# Designing a minibinder against a DUF6572 protein

The target was a DUF6572 domain-containing protein from Pasteurella atlantica.

Target sequence: MNKNNIVIDFIATNAKTKRTILVILYDLEFDGKNEYLIFLQDKLNSYLHIIETKEIQKYYENTKNNRGYEIRIVFKYMPNEECIKFLDLVKDFLKNEDIEFSYEVFS

Starting binder: MINAVILTEDQLDQFIKVLKKLNKIIVDNAGKLSDEEFEEYEDKELEELEKKGGFSKEQIKELKKKIKKALFERGKKAAQSLAEFFKFIMN

Folding the sequences together gives this model.
């Protein structure tokens, strides 16, 4: 566990909506083991913690007046069916918390 | 501690397109590019981002680290505490 090493790959601002975009680069290839989904969940929990505590505003003051958050995952490898089901549940949950969620694949 | 690269949304979209291009080059060559050959493609793309995309030299330096991580490294870390998130969603 690395509780002092929270890694956010990119932070961007949607100029139209004023939402802060937090970006995850996810490069793990599924190898049939539980670690794939557990590691992804751990990253998501870390980002949610940062959003909930407003930790971002301590490091990036221009986010202090943002109108909300978006989380975007950029996958190296297409997620498997189990991961897609998980991501759909995450999207529905985050929508209820007024957090936009999306993912895309760059391979 | 938060160590993120700060981009505009347009810059983010441009960088993801660069990741797609570089990944395709690796795949099209069956992963057999030398480090030097890959760096040539990478440098060309990063130069275009700097000259035409409005990226600073500092941003380019950090993006190069992200490219290395995204295309060549594989992170494995033990899960921290996922049970509560799942229980909330699934129940």
């Amino acid at each position: 566990m690395n509780k002092n090493n929270i890694v956010i790959d990119f932070i961007a601002t949607n100029a139209k909506t004023k939402r802060t975009i937090l970006v995850i680069l996810y490069d793990l290839e599924f190898d049939g083991k539980n670690e794939y989904l557990i590691f992804l969940q751990d990253k998501l929990n870390s980002y949610l913690h940062i959003i909930e505590t407003k930790e971002i505003q301590k490091y990036y003051e221009n986010t202090k007046n943002n109108r909300g958050y978006e989380i975007r995952i950029v996958f190296k490898y297409m997620p498997n069916e189990e991961c897609i089901k998980f991501l759909d549940l995450v999207k529905d949950f985050l929508k209820n918390e007024d957090i936009e969620f999306s993912y895309e694949v760059f391979s | 501690m938060i160590n993120a690269v700060i981009l505009t949304e347009d810059q983010l979209d441009q960088f993801i397109k660069v990741l797609k291009k570089l990944n395709k080059i690796i795949v099209d060559n069956a992963g057999k590019l030398s480090d030097e050959e890959f760096e040539e493609y990478e440098d060309k793309e990063l130069e275009e981002l700097e000259k035409k995309g409005g990226f600073s030299k500092e941003q380019i330096k950090e993006l190069k680290k992200k490219i290395k991580k995204a295309l060549f490294e594989r992170g494995k870390k033990a899960a921290q505490s996922l049970a509560e998130f799942f229980k909330f969603i699934m129940n």

All structures and binding outcomes here are model predictions, and experiments might show something different.

Round 1. With N3T, the design was expected to be a stronger binder and became the incumbent. Asn3, in the binder's first strand, had only grazed the target, whereas Thr3 formed backbone hydrogen bonds with target Ile6 and Ile8. Threonine favors an extended backbone more than asparagine does, which probably helped the strands pair.

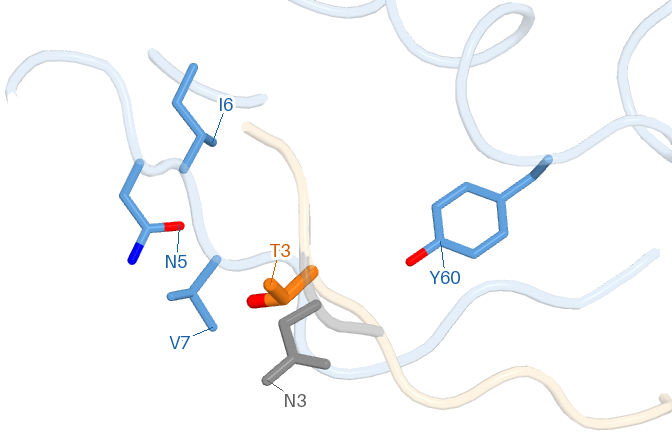
N3T near target Asn5, Ile6, Val7 and Tyr60, with the old side chain gray, the new one orange and target residues blue. In every panel, a dashed line is a polar contact in that particular model; the description keeps to bonds found in a majority of the models.

Round 2. E9D and L12F together were expected to give a far weaker binder and were dropped. In the binder's first helix, Glu9 had formed a salt bridge with target Arg72, and Leu12 had rested against target Phe10 and Val23. The variant could not be placed reliably. Aspartate may have been too short, or phenylalanine too bulky.

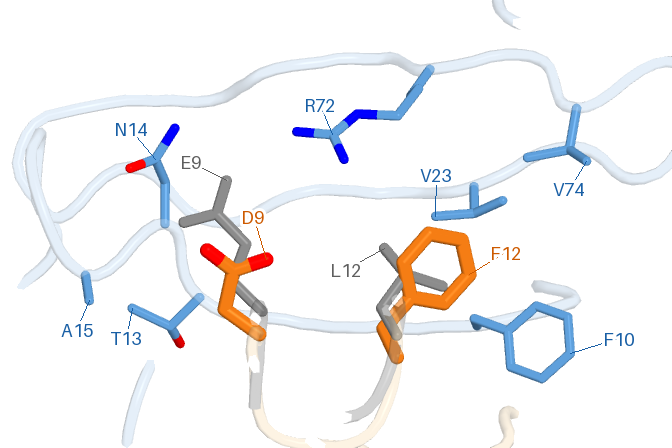
E9D and L12F near target Phe10, Val23 and Arg72.

Round 3. M1Y with E9T left predicted binding about the same, so the incumbent stayed. The binder's Tyr1 lay against target Asn5 and Tyr59 but lost the backbone bond to target Asn4. Its Thr9 gave up the Arg72 salt bridge and bonded to the backbone of target Thr13. That bridge therefore seemed replaceable.

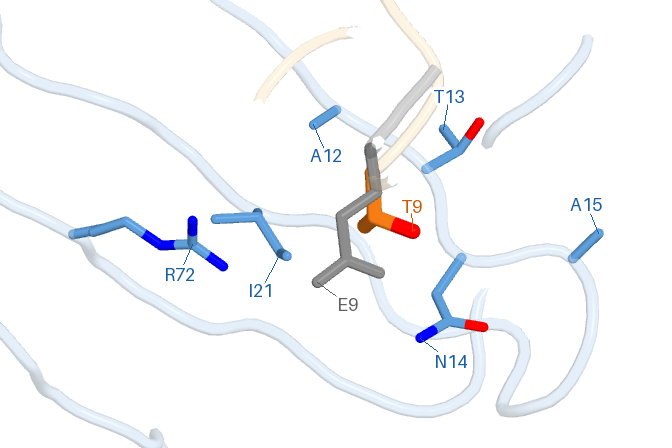
E9T near target Thr13, Asn14, Ile21 and Arg72.

Round 4. A4G and Q80L were expected to make a comparable binder and were not kept. In the loop after the binder's strand, glycine lost alanine's contacts with target Ile8 and Ile11. In a later loop, Leu80 settled against target Ile38, Phe39 and Asp42, a helix Gln80 had only brushed. Loss and gain may have cancelled.

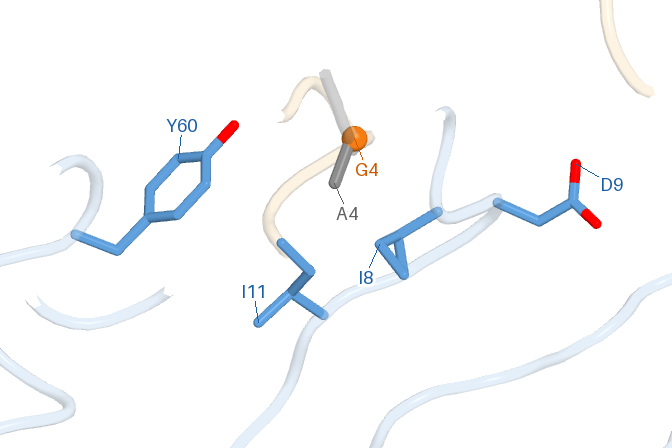
A4G near target Ile8, Ile11 and Tyr60.

Round 5. A far weaker binder was expected from F15L with A70S, and both were discarded. The binder's Phe15 had touched target Phe10, while Ala70, in its third helix, had sat against target Leu25 and Phe106. No dependable complex emerged. Losing the aromatic ring or adding a hydroxyl to a nonpolar patch could each have been costly.

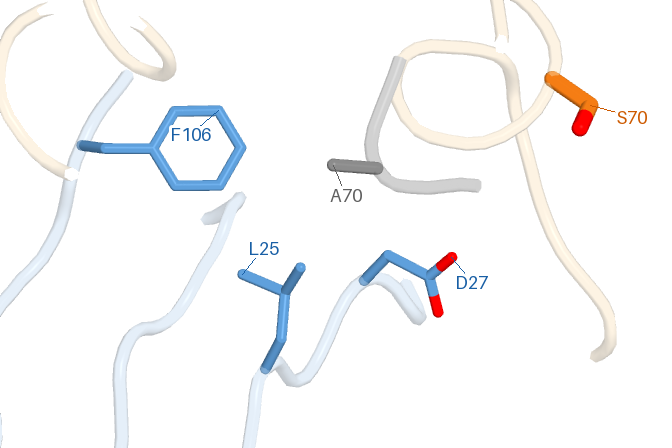
A70S near target Leu25, Asp27 and Phe106, with the variant overlaid on the earlier pose.

Round 6. Combining I2M, V5T, D13K and K69L was expected to yield a weaker binder, leaving the incumbent in place. In the binder, Met2 filled much the same site as isoleucine, Thr5 kept valine's contacts, and Lys13 made no lasting contact. Leu69, in the third helix, lost lysine's salt bridge to target Asp9, a plausible but unisolated cause.

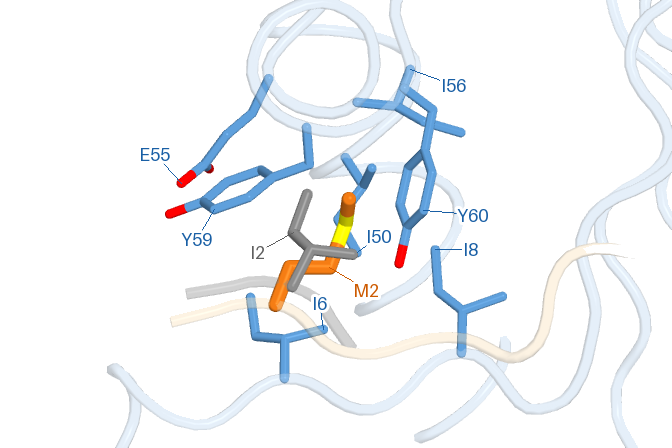
I2M near target Ile8, Ile50, Ile56, Tyr59 and Tyr60.

Round 7. The design carrying K77Q and L82V was expected to be a stronger binder, and both substitutions were carried forward. In a binder loop, Gln77 lay against target Phe39, where lysine had made no stable contact. A neutral side chain may suit that ring's surroundings better. Position 82, in the fourth helix, had no persistent contact before or after.

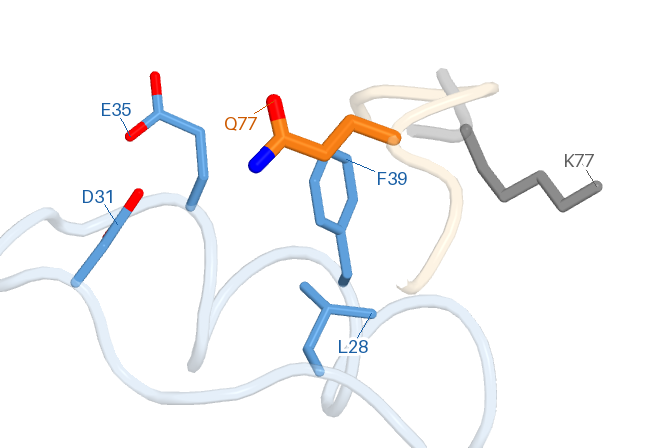
K77Q near target Leu28, Glu35 and Phe39.

Round 8. M1D, L7V, F85R and F88R produced what was expected to be a stronger binder, the new incumbent. The binder's Asp1 added a hydrogen bond to target Tyr59, and Val7 preserved leucine's contacts. In the fourth helix, neither phenylalanine had engaged the target steadily; Arg85 now formed a salt bridge with target Asp42, while Arg88 stayed free. The new polar contacts may have helped, though no substitution was tested alone.

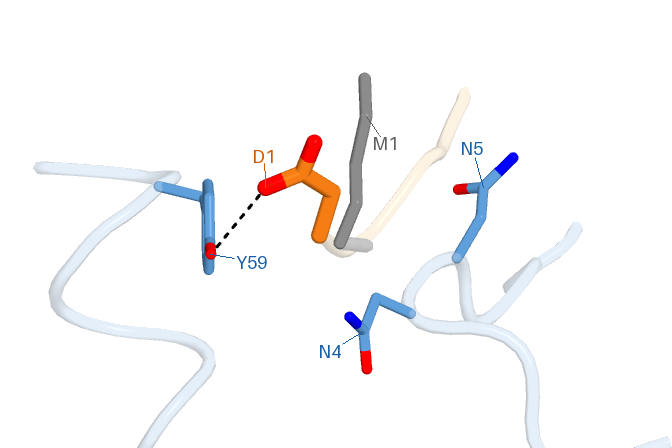
M1D near target Asn4, Asn5 and Tyr59.

Round 9. For D1T, T3Y, Q77D and A79I, the expectation was an equally strong binder, and none was adopted. The binder's Thr1 and Tyr3 preserved strand pairing, although the bond to target Tyr59 disappeared. Its Asp77 lost contact with target Leu28 and Phe39, while Ile79 reached Leu28. The strand seemed to tolerate different side chains while its backbone stayed paired.

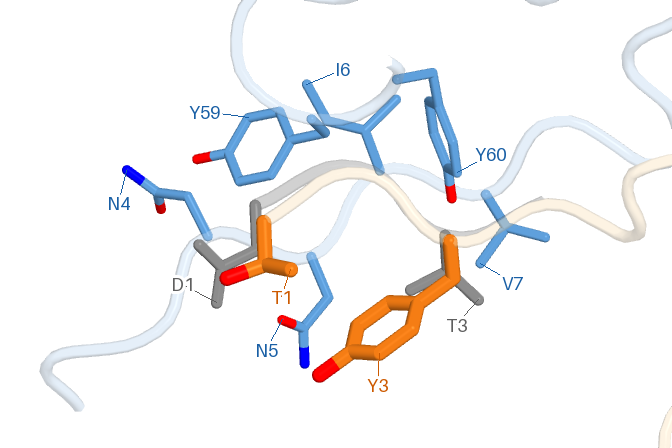
D1T and T3Y near target Asn4, Asn5, Ile6 and Tyr59.

Round 10. K69R with A78R was expected to make a stronger binder and replaced the incumbent. The binder's Lys69 had formed a salt bridge with target Asp9. Arg69 kept it, added one to target Asp27 and hydrogen-bonded to the backbone of target Leu25. Arginine's broad charged group can serve several partners, making it the likelier contributor, since loop position 78 made no regular contact.

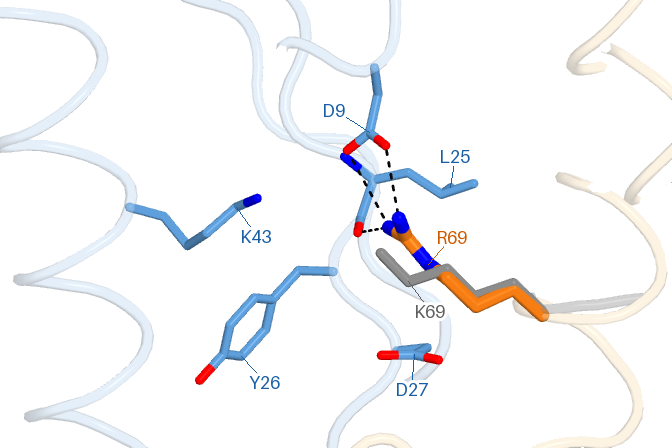
K69R near target Asp9, Leu25 and Asp27.

Round 11. K20R and S81L brought no appreciable change in expected binding and were set aside. In the binder's first helix, Arg20 retained lysine's contact with target Phe106 and added a salt bridge to target Glu104 and a bond to the Val105 backbone. Loop position 81 remained unengaged. Extra contacts did not guarantee a predicted gain.

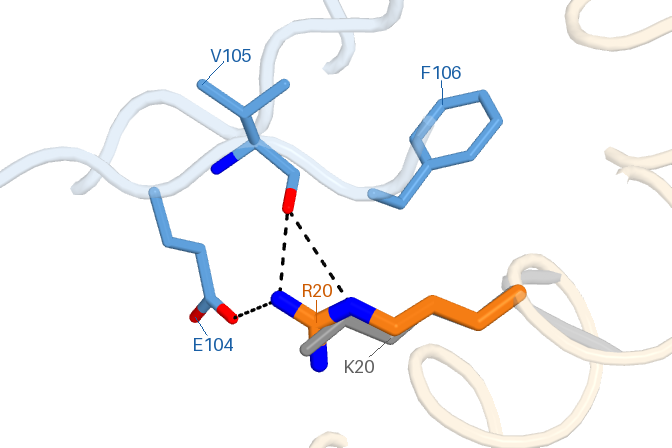
K20R near target Glu104, Val105 and Phe106.

Round 12. The V5T and N23A variant was expected to be a weaker binder and was rejected. The binder's Thr5 kept the backbone bonds to target Asp9 and Ile11, and Ala23, in the first helix, still touched target Phe106 and Ser107. Small changes elsewhere ran both ways, so the contacts offered no clear explanation.

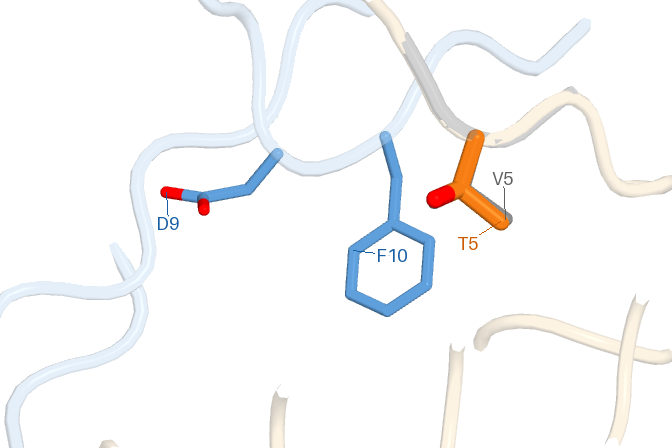
V5T near target Asp9 and Phe10.

Round 13. V7T plus F15V was expected to be a far weaker binder, so the incumbent remained. The binder's Thr7 lost valine's contact with target Phe10, though Val15 still touched that ring. The binder shifted, and its Asp1 lost its hydrogen bonds. A more polar residue and a smaller one around Phe10 may have loosened the interface's center.

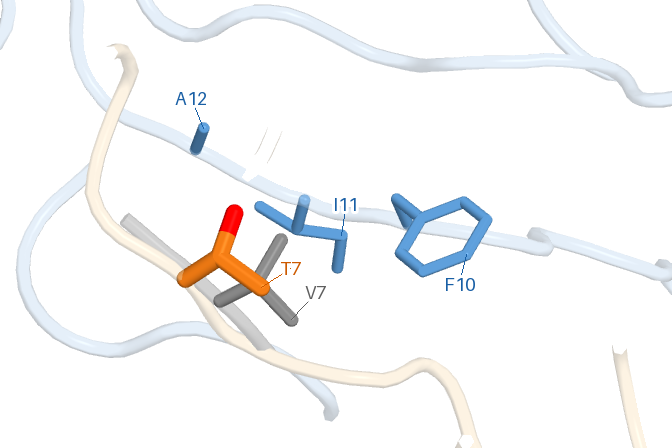
V7T near target Phe10, Ile11 and Ala12.

Round 14. With D1Y, I2M, A4M and I6P, a far weaker binder was expected, and the set was abandoned. The binder's Tyr1 and Thr3 lost backbone bonds to target Ile6, while its Met2 and Pro6 lost contact with target Tyr60. Its Met4 reached target Ile56 and Tyr59, where Ile2 had sat. Crowding, or proline's rigidity, may have disturbed the strand pairing.

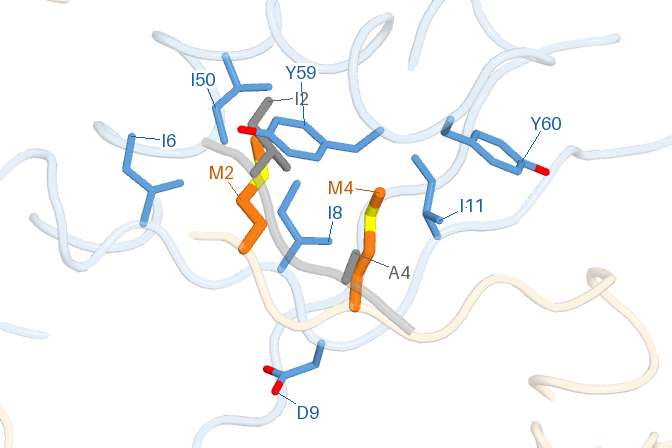
I2M and A4M near target Ile8, Ile11, Ile50 and Tyr59.

Round 15. S81L alone was expected to be neither a stronger nor a weaker binder and was not retained. Neither side chain in this binder loop held a target contact. This suggested that K20R had also been roughly neutral in round 11.

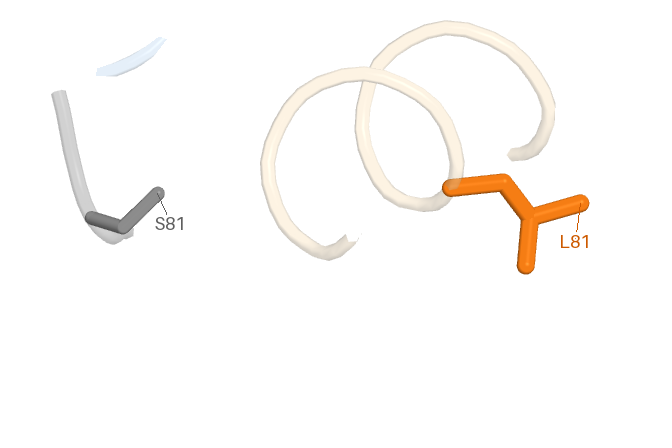
S81L, with the old binder overlaid on the new pose and no target residue close enough to draw.

Round 16. D1M, T3I, V5I and V7I left the expected strength essentially unchanged, and the incumbent held. The binder's Ile3 and Ile5 maintained their backbone bonds, and Ile7 extended the pairing to target Thr13. Its Met1, however, lost the bonds to target Asn4 and Tyr59. Gains at one end of the segment may have offset losses at the other.

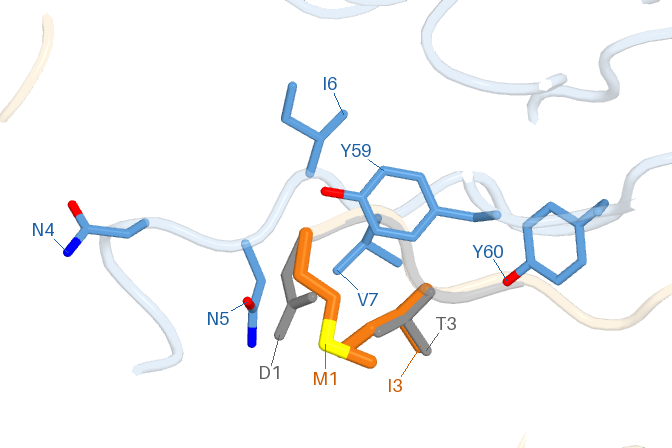
D1M and T3I near target Asn4, Asn5, Ile6 and Tyr59.

Round 17. V5T, I16V, K20R and A70V were together expected to give a stronger binder, and all were adopted. The binder's Thr5 kept valine's contacts, Val16 retained target Val74 but released Glu104, and Arg20 formed a salt bridge with Glu104. Its Val70 touched target Asp27 as well as Leu25 and Phe106. Since V5T and K20R had appeared earlier without a gain, a snugger fit at position 70 or 16 was plausible, as was a combined effect.

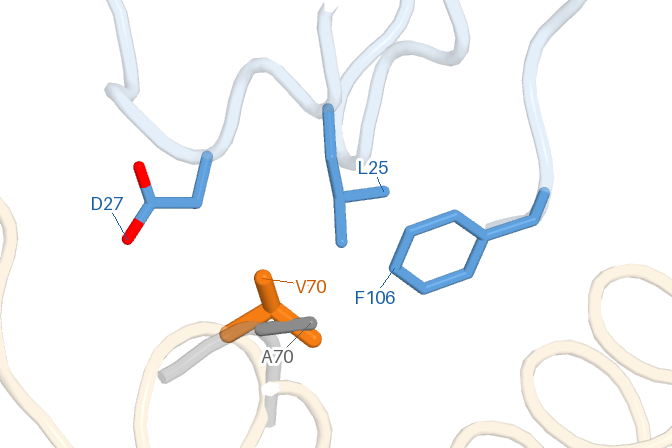
A70V near target Leu25, Asp27 and Phe106.

Round 18. K66Q with V70A was expected to be a far weaker binder and was not carried forward. The binder adopted a different pose. In its third helix, Gln66 lost lysine's contacts with target Asp9 and Leu25, and Ala70 lost Leu25, Lys76 and Phe106. Earlier incumbents had tolerated Ala70, so removing the positive charge near Asp9 probably contributed.

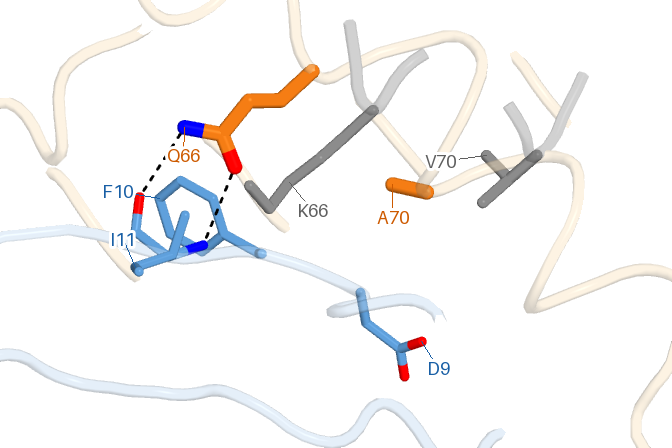
K66Q and V70A near target Asp9, Phe10 and Ile11, with the old binder overlaid on the new pose.

The best design came from round 17. It had a confidently modelled interface and was expected to be a far stronger binder than the starting design.

Final binder: DITATIVTEDQLDQFVKVLRKLNKIIVDNAGKLSDEEFEEYEDKELEELEKKGGFSKEQIKELKKKIKRVLFERGKQRAQSVAERFKRIMN

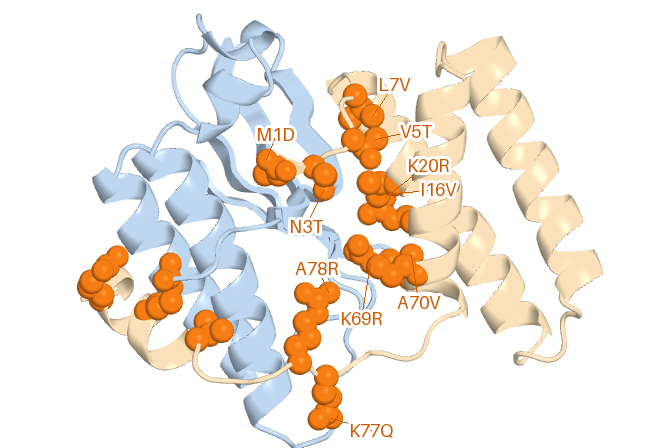
The final complex, with the target pale blue, the binder pale orange and side chains that differ from the start as orange spheres.

The predictions favored a binder whose first seven residues paired, backbone to backbone, with target Asn4 through Ile11. Binder position 3 suited strand-forming residues such as threonine, and Ile2 fitted against target Ile8, Ile50 and Tyr59. Target Phe10 was best surrounded by nonpolar side chains, supplied by the binder's Val7, Leu12, Phe15 and Leu63, while target Phe106 met its Leu19, Val70 and Leu71. Positive residues at binder positions 66 and 69 suited the acidic patch around target Asp9 and Asp27.

The models disfavored variants that shrank binder Phe15, enlarged Leu12, put a hydroxyl at position 7 or 70, removed the charge at 66 or 69, or brought bulk to position 4 and proline to position 6. Each of these came with other substitutions, so they remain cautions about combinations, with the individual causes unresolved.